Substitutions in an antibody Fv directed at an AlpA family regulator

A tyrosine set between two prolines marks a loop in the target, an AlpA family transcriptional regulator from Cardiobacterium hominis. This loop and the neighbouring helices form the site addressed by an antibody Fv. All structures and binding effects described here are predicted by computation, and none is measured in the laboratory.

Target sequence: MIRNISRKEFAARAGLSLRTFDQMIANGQVPTGRKIGSRRFWLEPVVDAWIIRAAGHPYPAPELPEALQAELDDALKNLREAPRDNQPMPA

Starting design: VH: EVQLQQPGPVLVKPGASVRMSCKASGYTFTDYYMNWVKQSHGKSLEWIGIIRPKGGITKYNQKFKGKATLTVDTSSSTAYMELNSLTSEDSAVYYCTRDLIKGIAYYGLDYWGQGTSVTVSS VL: DVVLTQTPLSLPVNIGDQASISCKSTKSLLNIFGQNYLDWYLQKPGQSPQLLIYLASNRASGVPDRFSGSGSGTDFTLKISRVEAEDLGVYYCFQNLGDVTFGSGTKLEIK

Here is the predicted structure of the unmutated complex.
Amino acid sequence: MIRNISRKEFAARAGLSLRTFDQMIANGQVPTGRKIGSRRFWLEPVVDAWIIRAAGHPYPAPELPEALQAELDDALKNLREAPRDNQPMPA
Amino acid sequence: EVQLQQPGPVLVKPGASVRMSCKASGYTFTDYYMNWVKQSHGKSLEWIGIIRPKGGITKYNQKFKGKATLTVDTSSSTAYMELNSLTSEDSAVYYCTRDLIKGIAYYGLDYWGQGTSVTVSS
Amino acid sequence: DVVLTQTPLSLPVNIGDQASISCKSTKSLLNIFGQNYLDWYLQKPGQSPQLLIYLASNRASGVPDRFSGSGSGTDFTLKISRVEAEDLGVYYCFQNLGDVTFGSGTKLEIK
């Protein structure tokens, strides 16, 4: 069963403050997600894969469809290439 | 009390396979990754791979791809490792060890089993 | 592959001495969140490894404050302010940023 994950839940699962998470969204450091009405949601496998890969661990991550994997890879690239003074801090 | 229970020493013949268990108790099994580590006699430690209990998703050290297979049985809170096509180079102590699944947080490999000694002899 | 080089390989001490162990990495262990992914483990004779320090400087639960970790990037140090008999064994550094490797070990032993 694949769940849609809200912005608030994504930040909480990542262990990030909502303020930090919103800044990362603005910087393109989080996958785009999908809008449902006025709210943004992510598929749970995307959330899990981002959390795992953002830290750089060799942990096993869910395999994603090619388009979602590309979206994830772009977000991770932006995160890894951010200037040192603008890098996010864990909550 | 957290425990990772591993079987005692095993003696096996070259070319055979061995499957060893790591039975977890005292914590929620699905909250932790399970890692496997090899220690050859008088040598350093080598990481074999890791399994996420929910979904059984694995990642292996390249050196051990094709040699080791990691599985879990969540109903019994038990992780398994199978080593195939055994040679004398597989003689070692094999540990299971856990680390917490909690977002981007990391707290180390905080609990280790006592190890299973595998001896491969002709 | 990330190689962790420990020095010394053998460290003879008297009880009560200060001990210092170095771990050097061929790649930076600093992740994008500013955390250094370097742990220290002690393997006492006949026992499995036990966690001492995670993320370079954080003591694990139950680890005495005579153990301290420091360093960043590629150079890390474990210090024991006053060695006790229970501290004897082999110390390993460990990293899991990207791939996963252990250092070669440092044996802390009585002089």
């Amino acid at each position: 069963m694949i769940r849609n994950i809200s912005r608030k839940e994504f930040a909480a699962r990542a262990g990030l403050s909502l303020r930090t998470f919103d800044q990362m969204i603005a910087n393109g450091q989080v996958p785009t997600g999908r809008k449902i009405g006025s709210r943004r949601f992510w598929l749970e496998p995307v959330v899990d894969a981002w959390i795992i890969r953002a830290a750089g661990h060799p942990y096993p991550a869910p395999e994603l469809p090619e388009a979602l994997q590309a979206e994830l890879d772009d977000a991770l690239k932006n995160l890894r290439e951010a200037p040192r003074d603008n890098q996010p801090m864990p909550a | 009390e957290v425990q990772l229970q591993q079987p005692g020493p095993v003696l096996v013949k070259p070319g055979a396979s061995v499957r060893m268990s790591c039975k977890a108790s005292g914590y929620t099994f699905t909250d932790y990754y399970m890692n496997w580590v090899k220690q050859s006699h008088g040598k350093s430690l080598e990481w074999i791979g890791i399994i996420r209990p929910k979904g059984g998703i694995t990642k292996y050290n390249q050196k051990f791809k094709g040699k080791a297979t990691l599985t879990v049985d969540t109903s019994s809170s038990t992780a398994y490792m199978e080593l195939n096509s055994l040679t004398s180079e597989d003689s070692a102590v094999y540990y299971c060890t856990r680390d917490l699944i909690k977002g981007i947080a990391y707290y180390g490999l905080d609990y280790w089993g006592q190890g299973t000694s595998v001896t491969v002899s002709s | 592959d990330v190689v962790l080089t420990q020095t010394p390989l053998s460290l003879p001490v008297n009880i009560g001495d200060q001990a210092s162990i170095s771990c050097k990495s061929t790649k930076s262990l600093l992740n994008i969140f500013g955390q250094n992914y370097l742990d220290w483990y002690l393997q006492k004779p006949g026992q499995s490894p036990q966690l001492l320090i995670y993320l370079a400087s954080n003591r694990a639960s139950g680890v005495p404050d005579r153990f301290s970790g420091s360093g960043s990037g590629t150079d890390f140090t474990l210090k024991i302010s006053r060695v006790e008999a229970e501290d004897l064994g082999v110390y390993y550094c460990f990293q899991n940023l990207g791939d996963v490797t252990f250092g070669s070990g440092t044996k802390l032993e009585i002089k």

Numbering is sequential along each chain. Antibody residues are labelled heavy or light, and unlabelled residues belong to the target. Initially, heavy Y33 and heavy I50 rest against Y59 and P60, and heavy D99 hydrogen bonds to Y59. Light Y37 hydrogen bonds to H57, light G98 pairs with the backbone of G56, and light F33 covers A54, A55, P88 and P90. Each design is built on, and compared with, the best design so far.

Light F33L + light Y37H is predicted to weaken binding. The substitutions remove the aromatic ring over A54 and A55 and shorten the side chain that bonds to H57. No reliable pose emerges, so the new contacts are unknown.

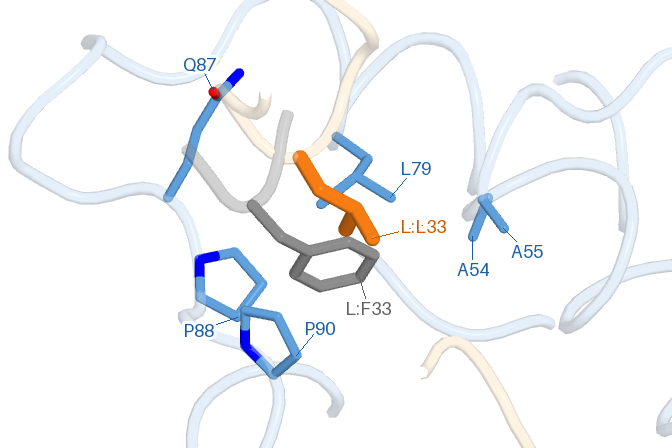
Light F33L is shown with target A54, A55, P88 and P90, with the old side chain gray, the new one orange and target residues blue. These views use one predicted model apiece and draw its polar contacts as dashes; a bond that most other predictions lack is treated as absent in the text.

With heavy D99L + heavy Y106R + light F33H, predicted binding is reduced. Leucine cannot make the aspartate's hydrogen bond to Y59, arginine replaces a ring lying against H57, and histidine brings polarity to a nonpolar patch. Any of these could contribute, but the complex is too uncertain to tell.

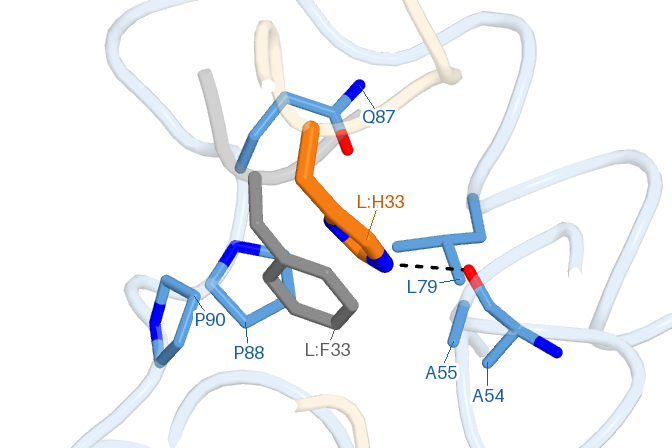
Light F33H is shown with target A54, A55, L79 and P88.

Heavy T58F + light N96D + light G98N is predicted to bind much more weakly. The original residues respectively graze P60, contact P58 and bond to the G56 backbone. A charge beside proline or the loss of glycine's flexibility may be costly, although there is no dependable structure to check.

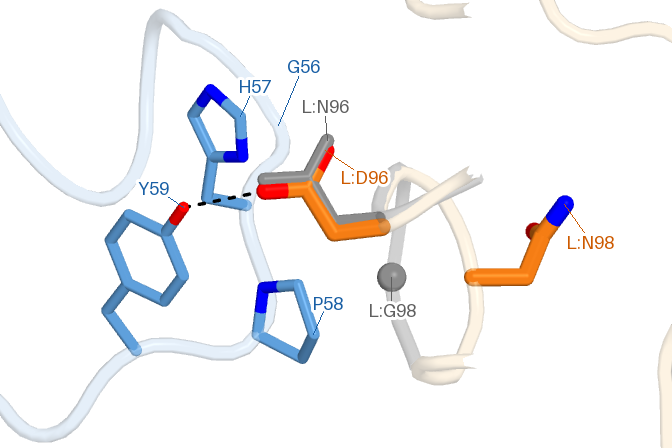
Light N96D + light G98N is shown with target G56 through Y59.

Heavy I50R + heavy I57N + light I32L leaves predicted binding essentially unchanged. The pose, however, is different. The two heavy positions exchange nonpolar contacts around P60 for an arginine beside the like-charged K77 and an asparagine hydrogen bonded to D74. Light 32 moves from A54 and L79 to A82. The result therefore says little about the original site, and the substitutions are not kept.

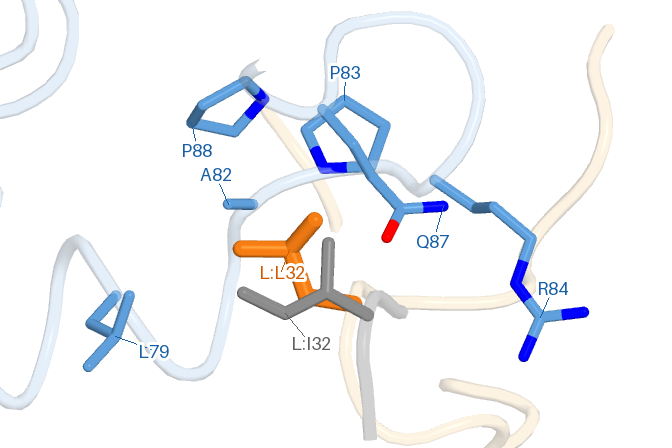
Light I32L is shown near target L79, A82 and P83, with the old binder laid onto the new pose.

Predicted binding is about the same with heavy I104V + light N96Y. Valine leans on A14, where isoleucine makes a backbone hydrogen bond, and tyrosine takes over the asparagine's contact with P58. Both positions keep their partners, and the starting design stays in place.

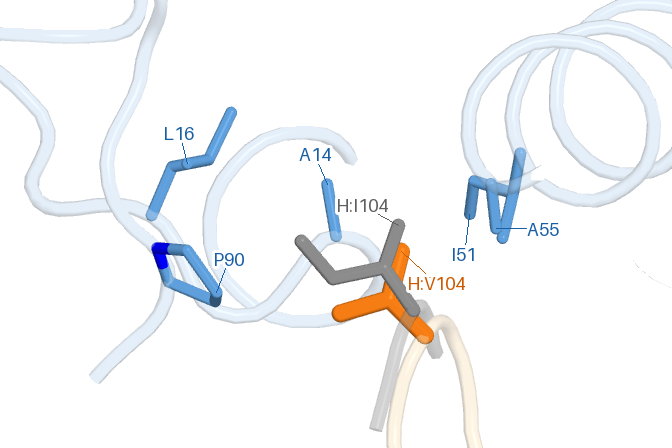
Heavy I104V is shown with target A14, L16 and I51.

Heavy I57M + light F33D is predicted to impair binding severely. A flexible methionine replaces the isoleucine against P60 and P62, and aspartate replaces the ring on the alanine and proline patch. Burying a charge there is probably unfavorable, but the antibody cannot be placed with confidence.

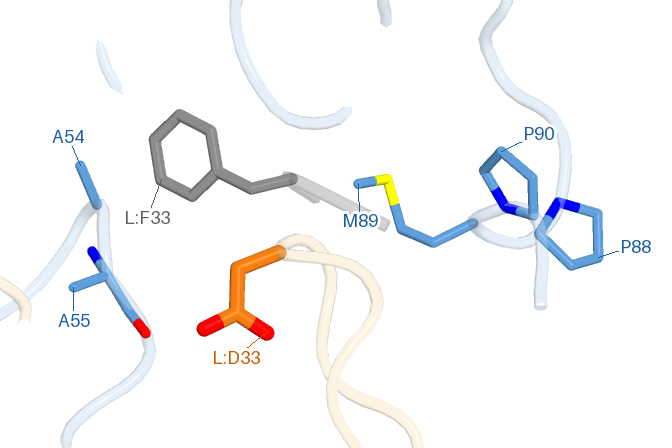
Light F33D is shown with target A54, A55, P88 and P90.

For heavy G103Y + light F33Y + light G98I, predicted binding is greatly reduced. Bulky residues replace two glycines, one skirting R13, A14 and I51 and the other bonded to G56, while the light 33 ring gains a hydroxyl. Crowding is a plausible cause, though the pose is unresolved.

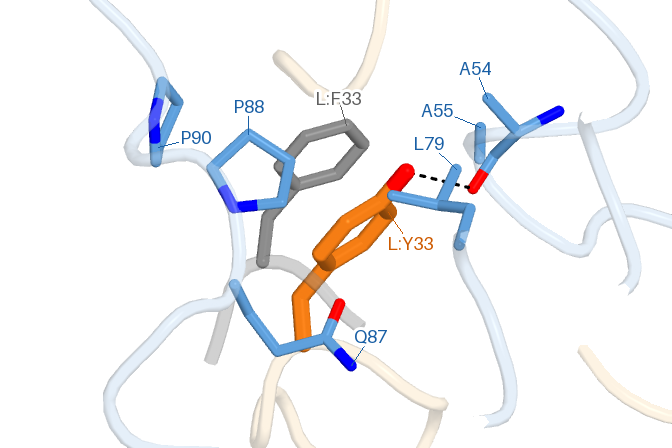
Light F33Y is shown with target A54, A55, P88 and P90.

Heavy Y33I + heavy I57L + heavy Y106K is predicted to bind much more tightly. The local contacts do not explain this: isoleucine keeps Y59 but loses P60, leucine keeps P60 but loses P62, and lysine only brushes H57. Elsewhere, light I32 leaves A54, light F33 reaches M24, and the backbone of heavy G103 gains hydrogen bonds to R13 and H57. The third heavy loop may thus sit better against the target. All three substitutions are carried forward.

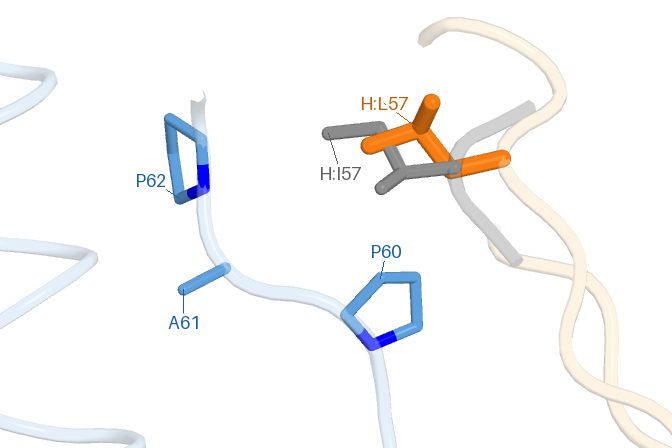
Heavy I57L is shown with target P60, A61 and P62.

Light F33Y + light Y37N + light N96T is predicted to weaken binding sharply. Tyrosine gains L79 but gives up M24 and W50, and asparagine, presumably too short, loses both the hydrogen bond and the packing with H57. Threonine still meets P58, yet the bond from light G98 to G56 disappears. New salt bridges from heavy R52 to D48 and heavy K54 to E44 apparently do not compensate.

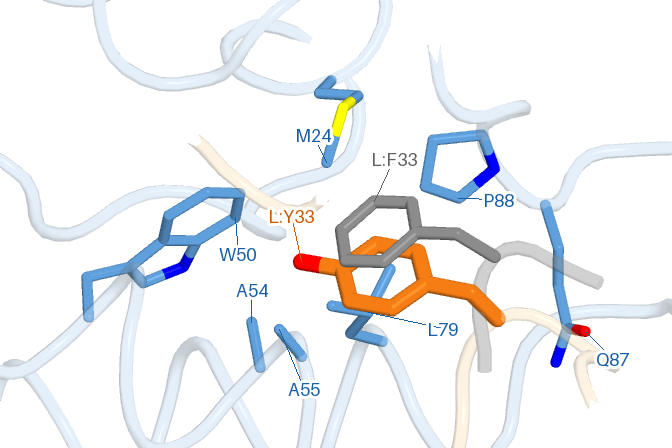
Light F33Y is shown with target M24, W50, A54, A55 and L79.

With heavy I101L + light F33V + light Y37F, predicted binding is strongly reduced. Leucine reshapes a residue that contacts H57 and Y59, valine offers less surface to the patch around A55, and phenylalanine lacks the hydroxyl for bonding to H57. Their separate effects are unclear, and no trustworthy pose is available.

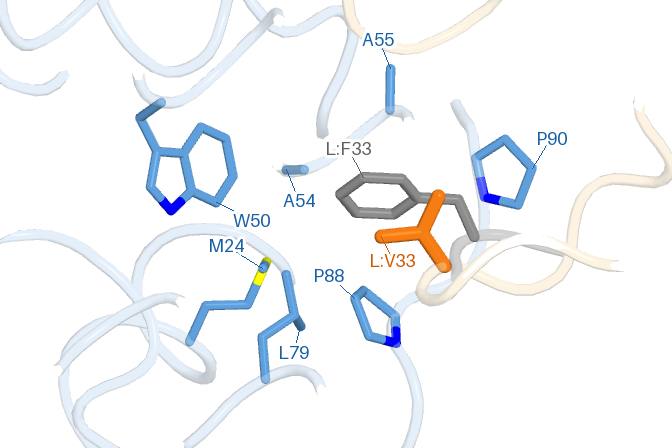
Light F33V is shown with target M24, W50, A54 and A55.

Heavy L57E + light Y37W is predicted to bind far more weakly. Glutamate keeps P60 and adds A61, but sets a charge against nonpolar residues. Tryptophan lies against A55 and H57 without the tyrosine's hydrogen bond. The bonds from heavy G103 to H57 and light G98 to G56 also vanish, suggesting a disturbed fit around the target loop.

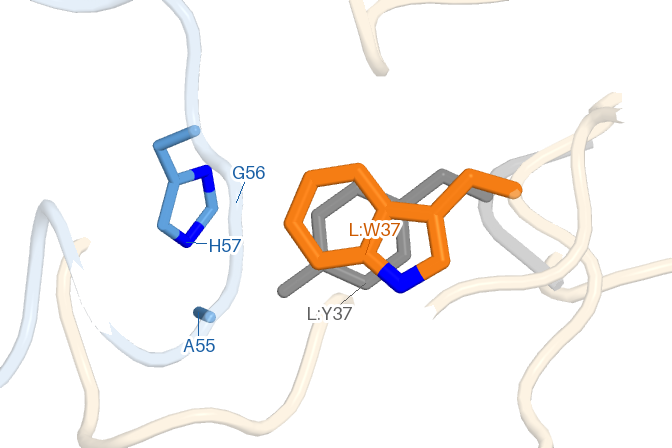
Light Y37W is shown with target A55, G56 and H57.

Light I32S + light N96S is predicted to improve binding. Light S32 retains L79 while releasing R80, and light S96 retains P58. The gains appear among neighbours: light N31 contacts A55, light F33 reaches L79, and light Y37 hydrogen bonds to the A55 backbone. Smaller side chains may let the first light loop settle closer. Both serines join the best design so far.

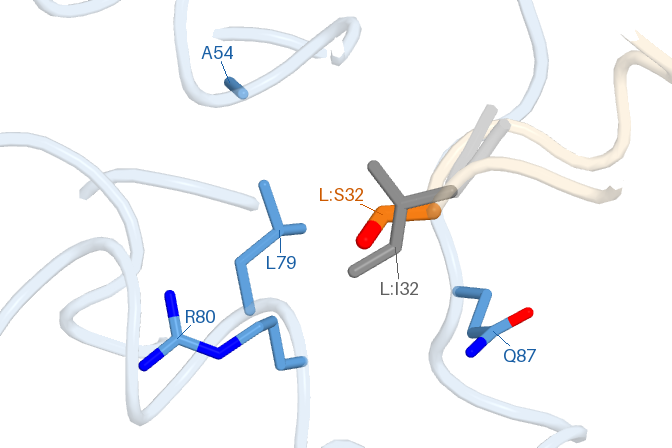
Light I32S is shown with target A54, L79 and R80.

Heavy I33Y + heavy A105V + light Y37F is predicted to strengthen binding. The restored tyrosine again spans Y59 and P60, while valine, like alanine, only skims H57. Phenylalanine stays against A55 and H57 without bonding to the A55 backbone, so the hydroxyl seems dispensable here. Heavy K59 loses a hydrogen bond to P58, but the heavy I104 backbone gains one to H57, heavy L57 reaches P62, and heavy K106 meets Y59. All three substitutions are retained, with their individual contributions unresolved.

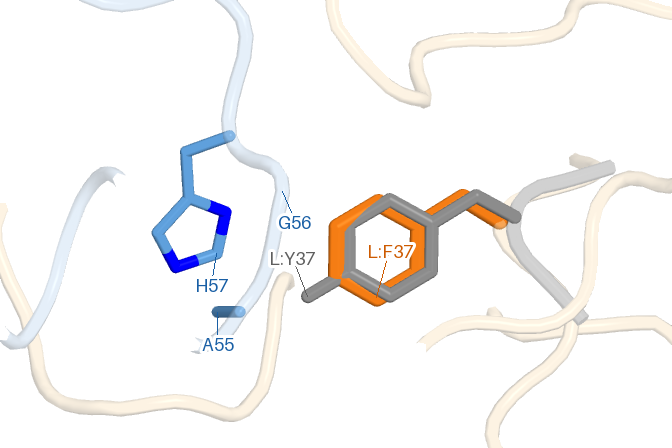
Light Y37F is shown with target A55, G56 and H57.

Predicted binding is greatly reduced by light L30R + light S96N. Arginine places a positive charge near R84, which leucine scarcely contacts, and asparagine trades the serine's P58 contact for a hydrogen bond to Y59. Heavy K106 loses P58 and Y59, and heavy I104 loses its bond to H57. Repulsion and a disturbed heavy loop could both matter.

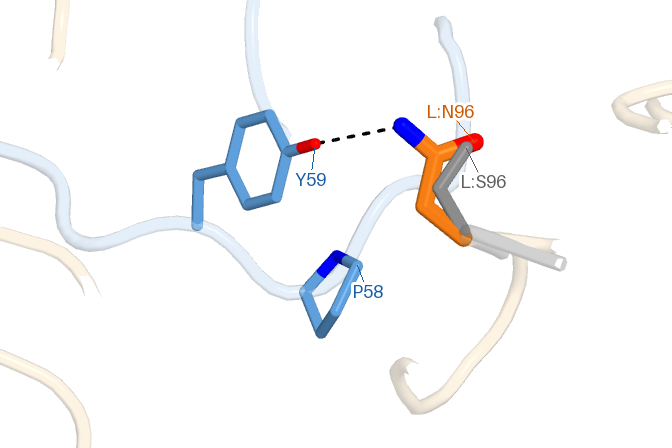
Light S96N is shown with target P58 and Y59.

Light N31R + light S32E + light F33G is predicted to impair binding markedly. In a shifted pose, arginine gives up the asparagine's hold on A55 and sits near the like charges of R80 and R84. Light 32 moves from L79 to R80. Glycine bonds to the R80 backbone, probably a poor exchange for a ring contacting L16, M24, A54, A55 and L79.

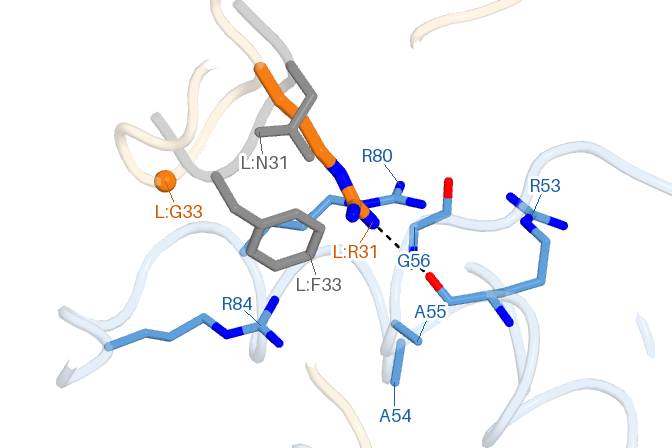
Light N31R + light F33G is shown near target A55, R80 and R84, with the old binder laid onto the new pose.

Heavy G103Q + heavy V105G + light S32P is predicted to bind much more weakly. Glutamine rests on R13 but lacks the glycine's backbone bonds to R13 and H57. Heavy 105 loses its faint contact with H57, while proline preserves the serine's contact with L79. The pose shifts and heavy I104 loses its bonds to A14 and H57, suggesting that the third heavy loop is unseated.

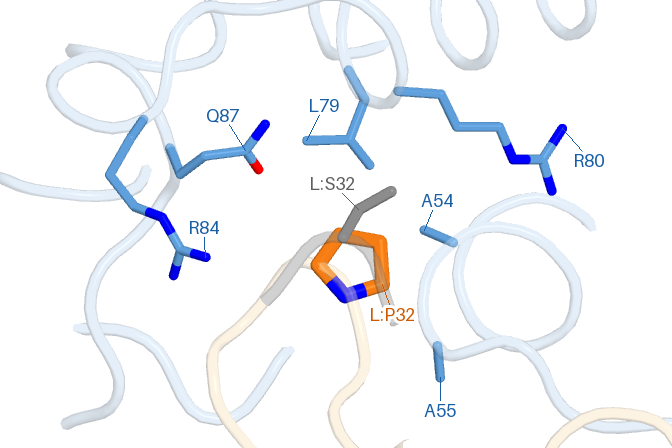
Light S32P is shown with target L79, R80 and R84.

With light S96T + light V100P, predicted binding is reduced. Both positions still contact P58, and the differences appear in the heavy chain. Heavy I101 gains H57 and Y59, but heavy Y33 loses P60, heavy L57 loses P62 and heavy K59 loses P58. Small changes of shape on one side of the target loop may loosen packing on the other.

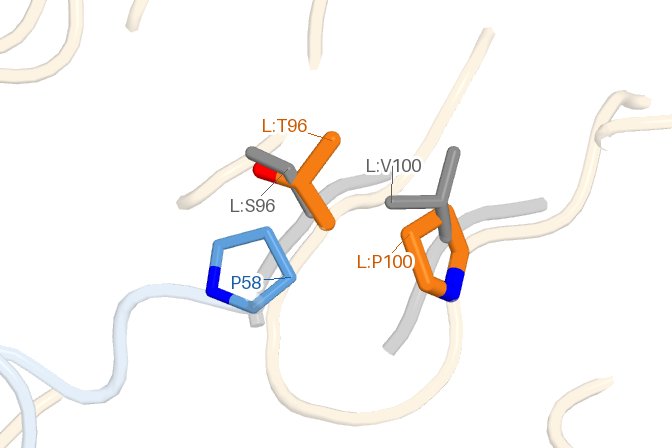
Light S96T + light V100P is shown with target P58.

Heavy G103L + light L30I + light D99S is predicted to weaken binding greatly. Leucine keeps the backbone bond to H57 but loses the one to R13, while heavy I104 loses its H57 bond and heavy K106 leaves P58. The two light positions have at most marginal contacts before and after, which points to the glycine substitution without isolating it.

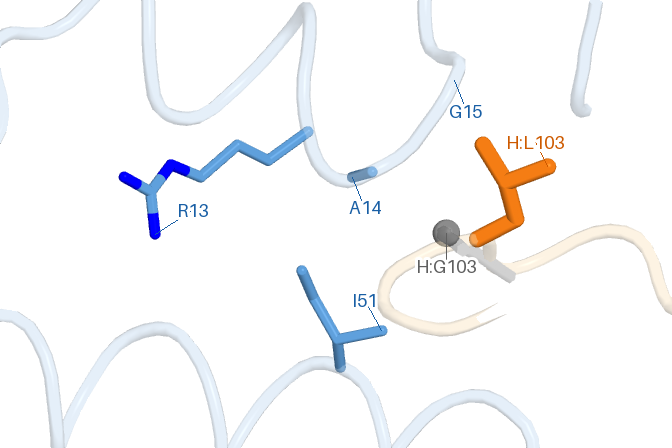
Heavy G103L is shown with target R13, A14, G15 and I51.

The best design overall carries heavy I57L + heavy A105V + heavy Y106K + light I32S + light Y37F + light N96S. It is predicted to bind much more tightly than the starting design, and its interface is modelled with confidence.

Final design: VH: EVQLQQPGPVLVKPGASVRMSCKASGYTFTDYYMNWVKQSHGKSLEWIGIIRPKGGLTKYNQKFKGKATLTVDTSSSTAYMELNSLTSEDSAVYYCTRDLIKGIVKYGLDYWGQGTSVTVSS VL: DVVLTQTPLSLPVNIGDQASISCKSTKSLLNSFGQNFLDWYLQKPGQSPQLLIYLASNRASGVPDRFSGSGSGTDFTLKISRVEAEDLGVYYCFQSLGDVTFGSGTKLEIK

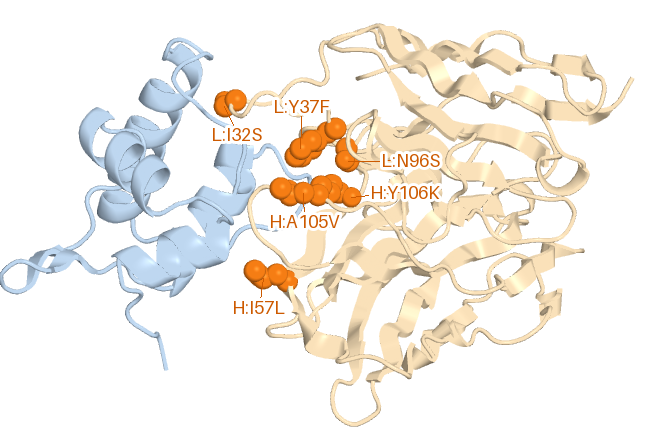
The whole final complex is shown with the target pale blue, the binder pale orange and side chains that differ from the start as orange spheres.

The predictions favor a binder that encloses the target loop from G56 to P62 with close packing and a few hydrogen bonds. Tyrosine at heavy 33 and leucine at heavy 57 together cover Y59, P60 and P62, aspartate at heavy 99 bonds to Y59, and lysine at heavy 106 lies along H57, P58 and Y59. Phenylalanine or tyrosine suits light 37 beside H57, and serines are favored as a pair at light 32 and light 96. The nonpolar patch around A54 and A55 appears to want phenylalanine at light 33, while glycines at heavy 103 and light 98 appear to allow close backbone pairing with R13 and G56.

Every design that replaces that phenylalanine or either glycine has reduced predicted binding, although each also carries other substitutions. The predictions likewise discourage positive charge near R80 and R84, acidic side chains on the alanine and proline surfaces, and salt bridges gained at the expense of the central backbone hydrogen bonds.